The starting design was a nanobody (VHH) against a DUF732 domain-containing protein from Mycobacteriaceae, and it sat with its CDR3 loop against a largely helical patch. All structures and binding effects here were computed, not observed.

Target: MNWILRTAALAGVASMALLCGPPAHADDASYIAALDANGVFRSGPPNARLSAGHRFCNQLRSGATVDQVVDAYARRPSFGGPSMVDDLTVNLRPVIDIAQHELCPDTLT

Starting nanobody: EVQLVESGGGVVQPGGSLRLSCAASGFDISDYLLYWYRQAAGIERELIAAIRFTGKIQYVDSVKGRFTISRDNSENTMYLQMNSLRAEDTGLYYCATADIWDIVDNTVYWGQGTLVTVSS

This is the structural model for those sequences.
């Protein structure tokens, strides 16, 4: 929703644009705006959030599936037992989805 | 700077109670995952209680019904109420915290620990 509102605001310039509507723009600002709209993801400085998003995109462009990206983080040495792995899995997928739509839409099937 | 300070550890008899506190500074605990861990001598730290991002509370089976994790967002402090203590509960108790970005960076913030000794 919030990335749509930003796109609509940008496209809301009252110009009689020609019929050339490119695909949704992948950019850092729209990614951060989408995270800010989700309360769980608002914490942390923008640079850390951008770095994580671009890291996900690089992994996906290298041929990993989303499941493989999540599994790679879940298999890292954990700070605790399975509960930490479950929390990461549940919360990481929505972040990767936002990164795909806003930073690397070429990785969407 | 993220800092955590545990307090409330001590020596108690089996069946006794203790309340541990974890005072946080440098961040708002309402935005973070909140954990209690314990470490017995010669064993790796184990997660015993958590408050997840969804607000769901989780306990390891060995403490369910005896321990209660809670937080007070206005005091920026997390608690662990420990009842019906057993000798096997003896160990160093740590609070820990992270947000999603810390976890992606393989970072967790730890307190220094508070010692709980349950002796007969």
């Amino acid at each position: 929703m919030n990335w749509i509102l930003r796109t609509a605001a940008l496209a809301g310039v009252a110009s009689m644009a020609l019929l050339c509507g490119p695909p949704a723009h992948a950019d850092d600002a729209s990614y951060i705006a989408a995270l800010d709209a989700n309360g769980v993801f608002r914490s942390g400085p923008p640079n850390a959030r951008l770095s994580a998003g671009h890291r996900f995109c690089n992994q996906l462009r290298s041929g990993a599936t989303v499941d493989q990206v999540v599994d790679a983080y879940a298999r890292r040495p954990s700070f605790g037992g399975p509960s930490m792995v479950d929390d990461l899995t549940v919360n990481l997928r929505p972040v990767i989805d936002i990164a795909q739509h806003e930073l690397c839409p070429d990785t969407l099937t | 700077e993220v800092q955590l300070v545990e307090s409330g550890g001590g020596v108690v008899q089996p069946g006794g109670s203790l309340r541990l506190s974890c005072a946080a500074s440098g961040f708002d605990i309402s935005d973070y995952l909140l954990y209690w861990y314990r470490q017995a001598a010669g064993i790796e730290r184990e997660l015993i209680a958590a408050i997840r991002f969804t607000g769901k509370i989780q306990y390891v089976d060995s403490v369910k019904g005896r321990f209660t994790i809670s937080r007070d967002n206005s005091e920026n402090t997390m608690y662990l109420q420990m009842n019906s203590l057993r000798a096997e509960d003896t160990g160093l108790y740590y609070c820990a915290t992270a947000d999603i970005w810390d976890i992606v960076d393989n970072t967790v913030y730890w307190g220094q620990g508070t010692l709980v000794t349950v002796s007969s």

Numbering runs sequentially along each chain, not by an antibody scheme. In CDR3, Trp101 lay against target Leu35, Phe41, Arg49, Ala52 and Val95, Val104 met target Ala52, Phe56 and Tyr73, and Asp105 formed a salt bridge with target Arg55. CDR1 and CDR2 reached the target stretch from Ser83 to Asn91. Each trial changed the template, meaning the best design so far, which at first was this one.

Trial 1 changed Tyr35 to Leu in CDR1 and Ile103 to Ser in CDR3. The tyrosine had rested on target Met84, while Ile103 touched target Leu88 and hydrogen-bonded through its backbone to target Arg76. The pair was predicted to weaken binding. No reliable pose emerged, but both changes reduced the surface available for packing.

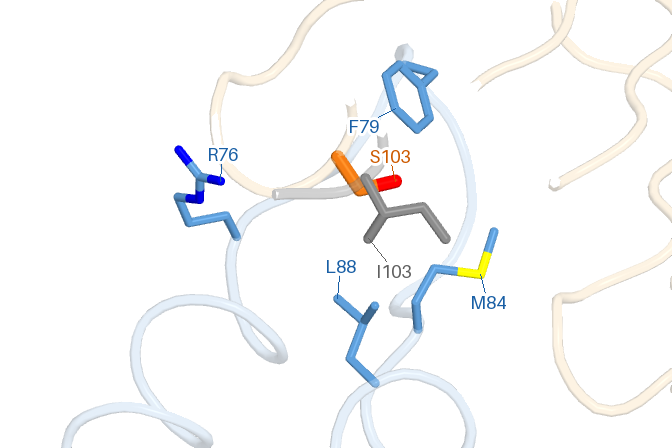
Ile103 to Ser near target Arg76, Phe79, Met84 and Leu88, with the old side chain gray, the new one orange and target residues blue. Here and below, any dashes link polar atoms that lie close in one sampled model; the description keeps to bonds found in a majority of the models.

Trial 2 altered the same neighbors of target Met84 and Leu88, with Tyr35 to Asn and Ile103 to Leu. The modelled interface deteriorated, and the binder's placement became uncertain. Leucine kept position 103 hydrophobic, so its different branching or the missing ring may have mattered.

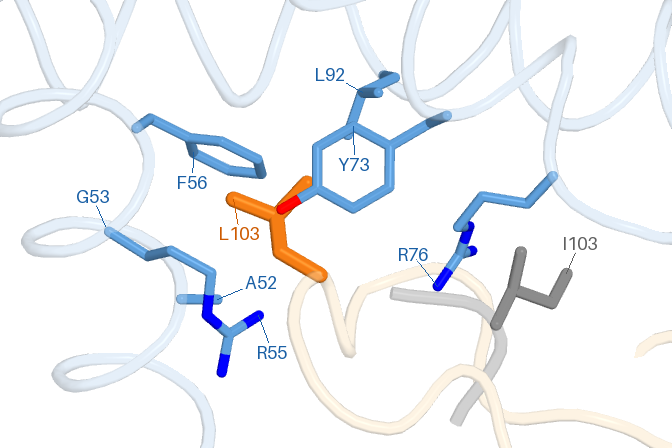
Ile103 to Leu, overlaid on the template pose near target Phe56, Tyr73 and Arg76.

In trial 3, Tyr35 to Lys and Ile100 to Leu replaced residues touching target Met84 and Asn91, respectively. Predicted binding weakened. There were no dependable contacts to inspect, although a charged lysine seemed a poor partner for nonpolar methionine.

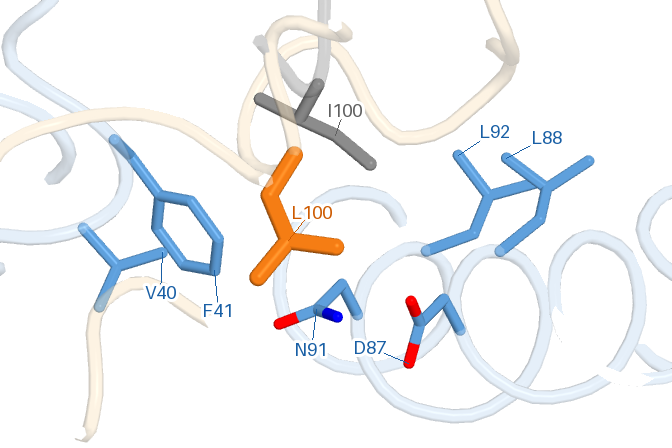
Ile100 to Leu, overlaid on the template pose near target Phe41, Asn91 and Leu92.

Trial 4 combined Arg52 to Leu in CDR2, removing a salt bridge to target Asp87, with Asn106 to Ser in CDR3, where asparagine had grazed target Arg76. The modelled interface held about level, and the template stayed. In a shifted pose, Leu52 met target Met84, binder Phe53 gained target Leu88, and Ser106 had no steady partner. New hydrophobic packing may have offset the lost charge pair.

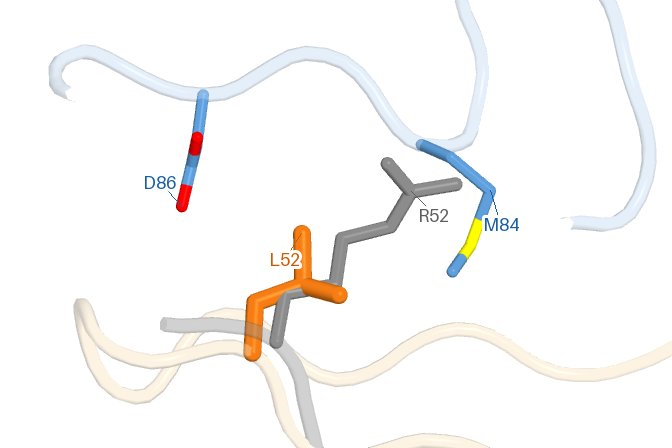
Arg52 to Leu near target Met84 and Asp86, with the old binder overlaid on the new pose.

Trial 5 changed Ile103 to Leu and Asn106 to Pro, both at positions touching target Arg76. This was predicted to weaken binding, and no clear pose formed. Proline restricts the backbone and could have distorted CDR3, though its effect was not isolated.

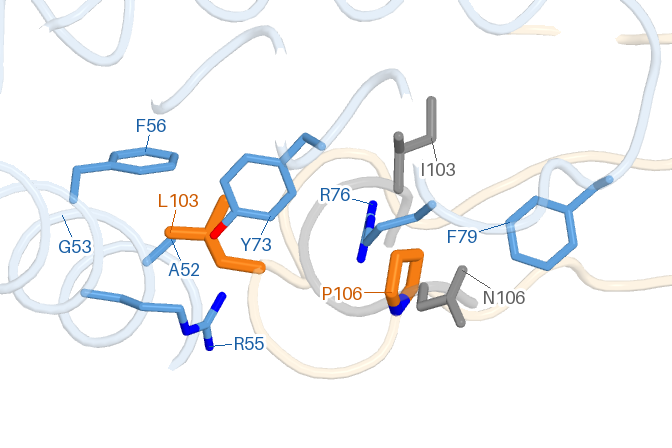
Ile103 to Leu and Asn106 to Pro, overlaid on the template pose near target Tyr73, Arg76 and Phe79.

In trial 6, Phe53 to Met removed a ring lying against target Asn91, and Asn106 to Lys replaced the light contact with target Arg76. The modelled interface deteriorated. Without a trustworthy pose, lost aromatic packing and repulsion between lysine and arginine remained only possibilities.

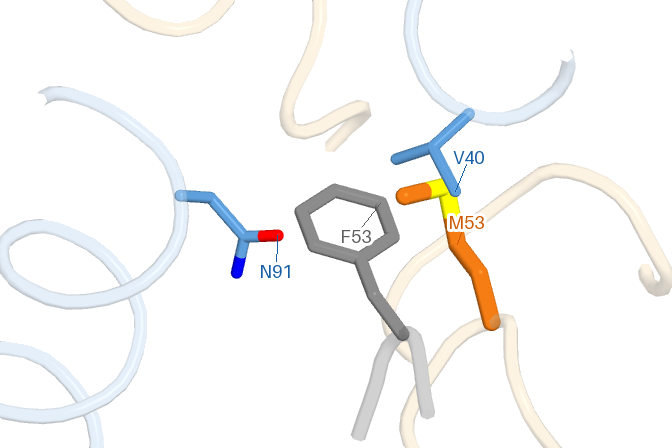
Phe53 to Met, overlaid on the template pose near target Val40 and Asn91.

Trial 7 paired Phe53 to Thr with Ile103 to Val, at the contacts with target Asn91 and Leu88. Binding was predicted to weaken, and the binder could not be placed securely. The smaller side chains perhaps fell short of their partners.

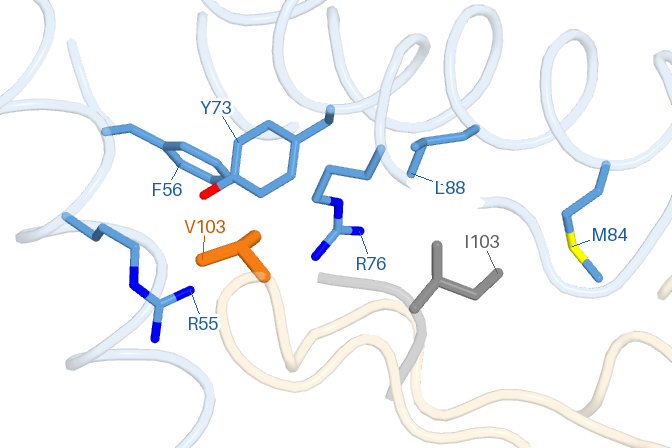
Ile103 to Val, overlaid on the template pose near target Tyr73, Arg76 and Leu88.

Trial 8 changed Asp99 to Tyr, at a hydrogen bond to target Ser43, and Asn106 to Pro, beside target Arg76. The modelled interface deteriorated, leaving no settled arrangement. Added bulk and a stiffer backbone may have reshaped CDR3.

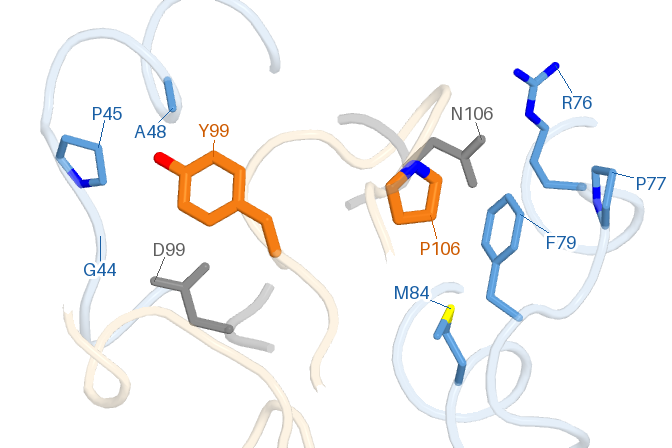
Asp99 to Tyr and Asn106 to Pro, with target Gly44, Pro45, Arg76 and Phe79.

Trial 9 made Asp31 to Thr in CDR1 and Asn106 to Trp, where the old residues had only brushed target Ser43 and Arg76. The pair was predicted to weaken binding. The pose was unresolved, and such light original contacts did not explain the result.

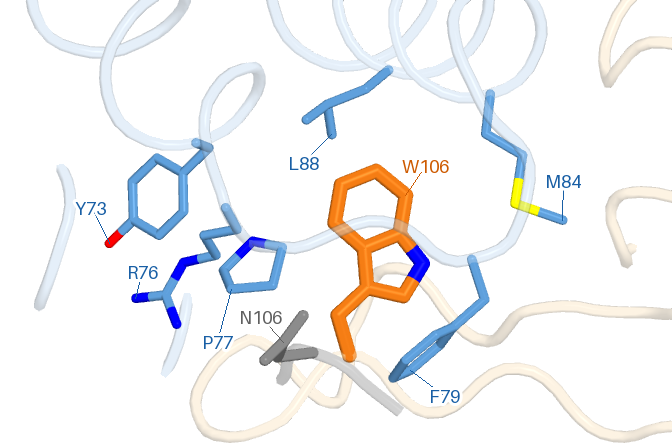
Asn106 to Trp, with target Tyr73, Arg76 and Phe79.

In trial 10, Ile100 to Leu, beside target Asn91, accompanied Trp101 to Tyr. The tryptophan had occupied the pocket around target Phe41 and hydrogen-bonded to the backbone of target Ser43. The modelled interface deteriorated. No convincing pose remained, and tyrosine's smaller ring plausibly could not supply both the packing and the bond.

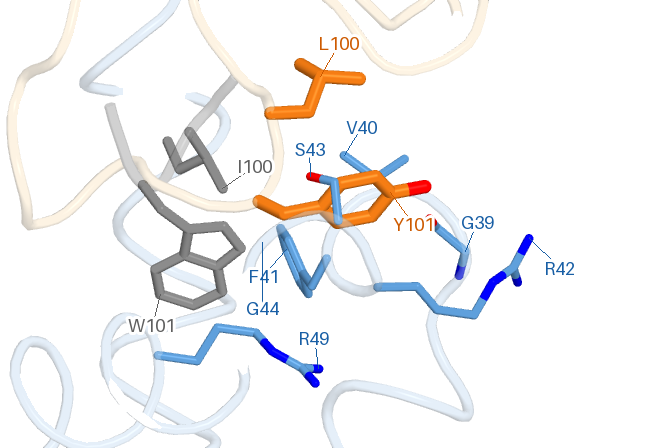
Trp101 to Tyr and Ile100 to Leu, overlaid on the template pose near target Phe41, Ser43 and Arg49.

Trial 11 combined Arg52 to Ser, at the salt bridge to target Asp87, with Val104 to Phe, against target Ala52, Phe56 and Tyr73. Predicted binding weakened. The new contacts were uncertain, but phenylalanine may have crowded a valine-sized space, while serine offered little in place of arginine.

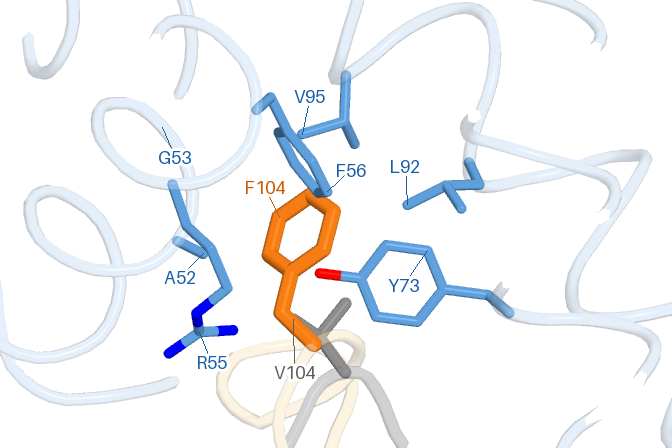
Val104 to Phe, overlaid on the template pose near target Ala52, Phe56 and Tyr73.

Trial 12 changed Tyr35 to Met and Ile100 to Val, the partners of target Met84 and Asn91. Predicted binding was essentially unchanged, so the template stayed. Met35 had no stable contact, but Val100 met target Leu92, binder Leu33 reached target Met84, and binder Asn106 hydrogen-bonded to target Ser78. Neighbors apparently compensated for the missing ring.

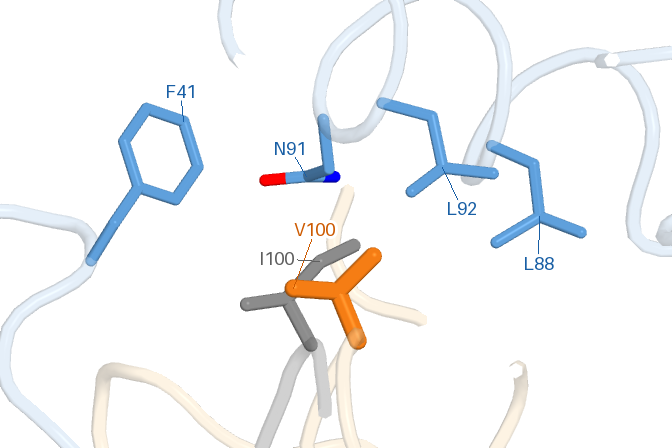
Ile100 to Val among target Phe41, Leu88, Asn91 and Leu92.

Trial 13 made Thr54 to Ser and Ile57 to Thr, at CDR2 positions without steady target contacts. The modelled interface improved, and this variant became the template. Ser54 only grazed target Asp87, and Thr57 still had no regular partner. Elsewhere, binder Asp31, Phe53 and Ala98 gained packing against target Ser43, Leu88 and Phe79, respectively. The benefit was probably indirect, with smaller side chains letting the loops settle differently.

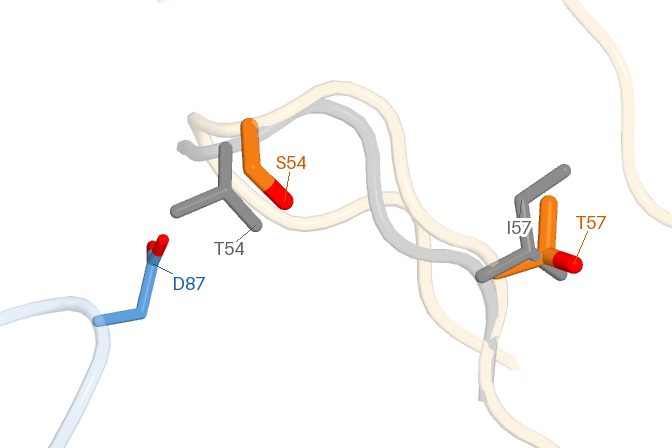
Thr54 to Ser and Ile57 to Thr with target Asp87, the old binder overlaid on the new pose.

Trial 14 changed Asp31 to Tyr and Tyr35 to Thr, which in this template touched target Ser43 and Phe79. The pair was predicted to strengthen binding and was carried forward. Tyr31 spread across target Gly39, Val40, Arg42 and Ser43, while Thr35 kept the Phe79 contact. Binder Leu33 gained target Met84, and binder Tyr37 met target Phe79 and hydrogen-bonded to the backbone of target Gly80. Binder Ile100 and Val104 lost packing with target Phe41 and Arg55. The broad ring at position 31 may have helped outweigh those losses, though neither change was tested alone.

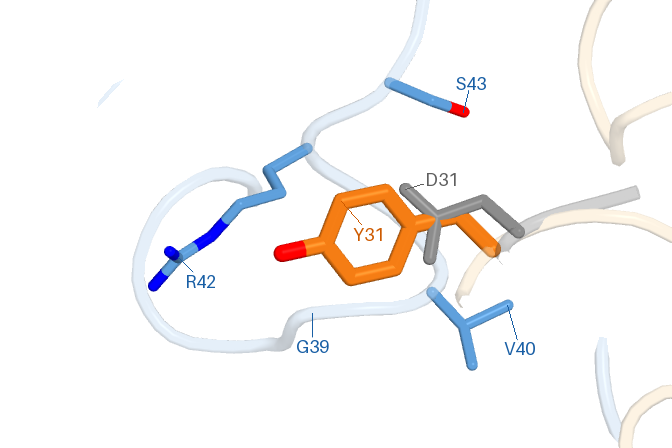
Asp31 to Tyr beside target Gly39, Val40, Arg42 and Ser43.

In trial 15, Thr35 to Tyr, against target Phe79, came with Asp99 to Ser, at the hydrogen bond to target Ser43. The modelled interface improved, and both changes entered the template. Tyr35 lay against Phe79 and bonded to its backbone, whereas Ser99 merely brushed Ser43. Binder Tyr32 took over packing against Ser43 from Tyr31, Leu33 traded target Phe79 and Met84 for Leu88, and Ile100 regained target Phe41. Tyrosine's ring and far-reaching hydroxyl probably suited this target loop, but the serine may also have contributed.

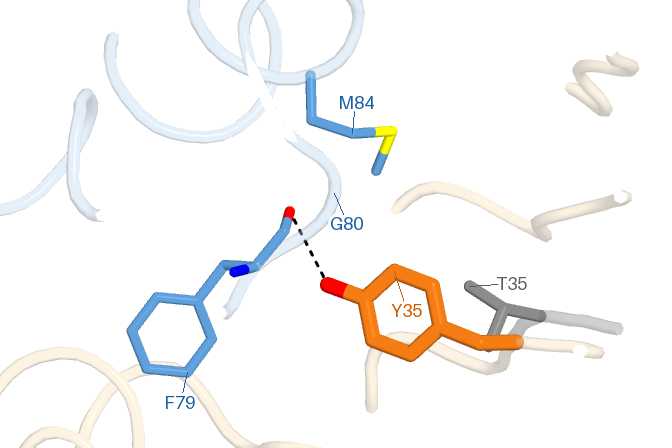
Thr35 to Tyr beside target Phe79, Gly80 and Met84.

Trial 16 changed Leu33 to Phe and Phe53 to His. Both old residues had touched target Leu88, and Phe53 also met target Val40 and Asn91, with a backbone hydrogen bond to target Asp87. The modelled interface deteriorated sharply, and no credible pose was found. Crowding at position 33 or a more polar ring at 53 could have disrupted this hydrophobic cluster.

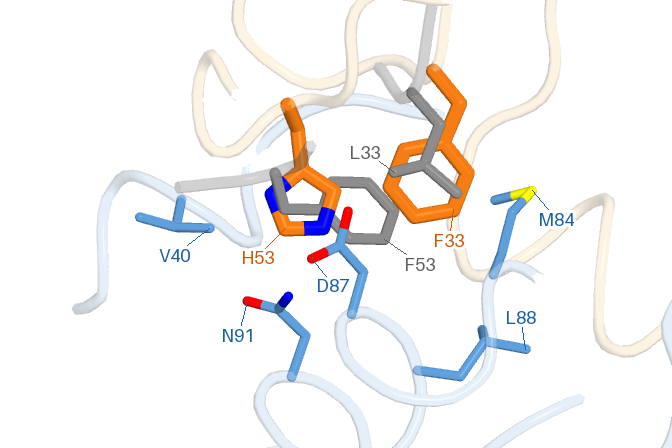
Leu33 to Phe and Phe53 to His, with target Val40, Met84, Leu88 and Asn91.

Trial 17 paired Tyr35 to Arg, at the contact with target Phe79, and Ser99 to Met, at the faint contact with target Ser43. This was predicted to weaken binding greatly. The placement was unreliable, but a charge replacing the ring, or a long side chain at position 99, may have been hard to accommodate.

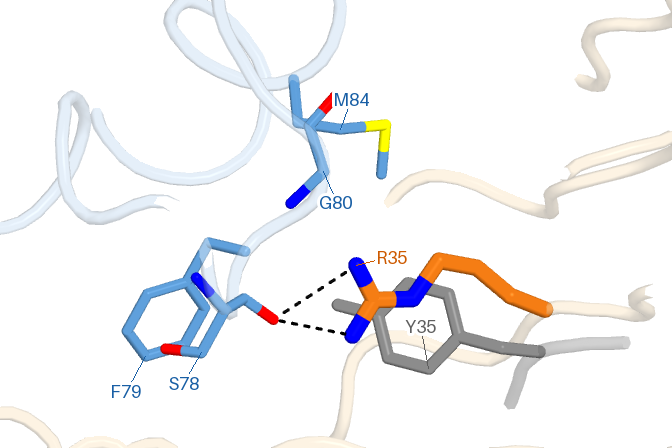
Tyr35 to Arg, with target Ser78, Phe79, Gly80 and Met84.

Trial 18 made Tyr35 to Leu and, in CDR3, Val108 to Ile. Both old residues had rested on target Phe79, and the valine also on target Ser78. The modelled interface deteriorated markedly. Leu35 met target Leu88 instead, Ile108 kept only Phe79, and binder Leu47 gained target Met84. Binder Arg52 and Ile103 lost packing with target Met84 and Tyr73, and Gln58 lost its hydrogen bond to target Ser83. Removing tyrosine's ring and hydroxyl may have unsettled the wider interface, although the bulkier isoleucine could have shared the blame.

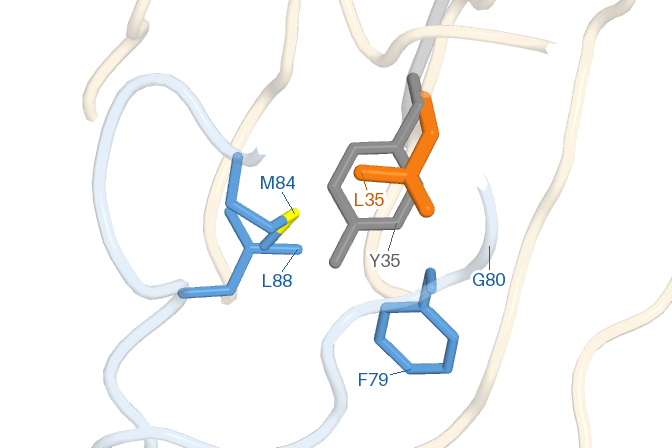
Tyr35 to Leu among target Phe79, Gly80, Met84 and Leu88.

The best design overall came from trial 15. It carried Asp31 to Tyr, Thr54 to Ser, Ile57 to Thr and Asp99 to Ser, with Tyr35 restored. Its modelled interface was far better than the starting one, though predicted with only moderate confidence.

Final nanobody: EVQLVESGGGVVQPGGSLRLSCAASGFDISYYLLYWYRQAAGIERELIAAIRFSGKTQYVDSVKGRFTISRDNSENTMYLQMNSLRAEDTGLYYCATASIWDIVDNTVYWGQGTLVTVSS

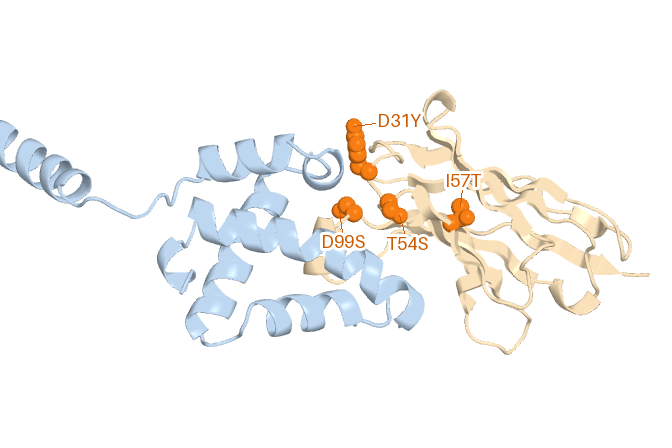
The final complex, with the target pale blue, the binder pale orange and side chains that differ from the start as orange spheres.

Against this target, the predictions favored a hydrophobic CDR3 core: a large aromatic Trp101 in the pocket around target Phe41, branched Ile100 and Ile103 against target Leu92 and Leu88, and compact Val104 by target Phe56. Acidic Asp105, never varied, paired with target Arg55. Around that core they favored aromatic rings, with Tyr31 over target Gly39 and Val40, Phe53 against target Leu88 and Asn91, and Tyr35 both packing and hydrogen-bonding at target Phe79. Small polar residues suited binder positions 54, 57 and 99.

Because changes came in pairs, the cautions were less certain. Binder position 35 tolerated Met or Thr in some combinations, but variants with Leu, Asn or a positive charge there fared worse. The predictions also disfavored variants that shrank Trp101, replaced Phe53 or Ile103, enlarged Leu33 or Val104, or put proline or a large side chain at position 106.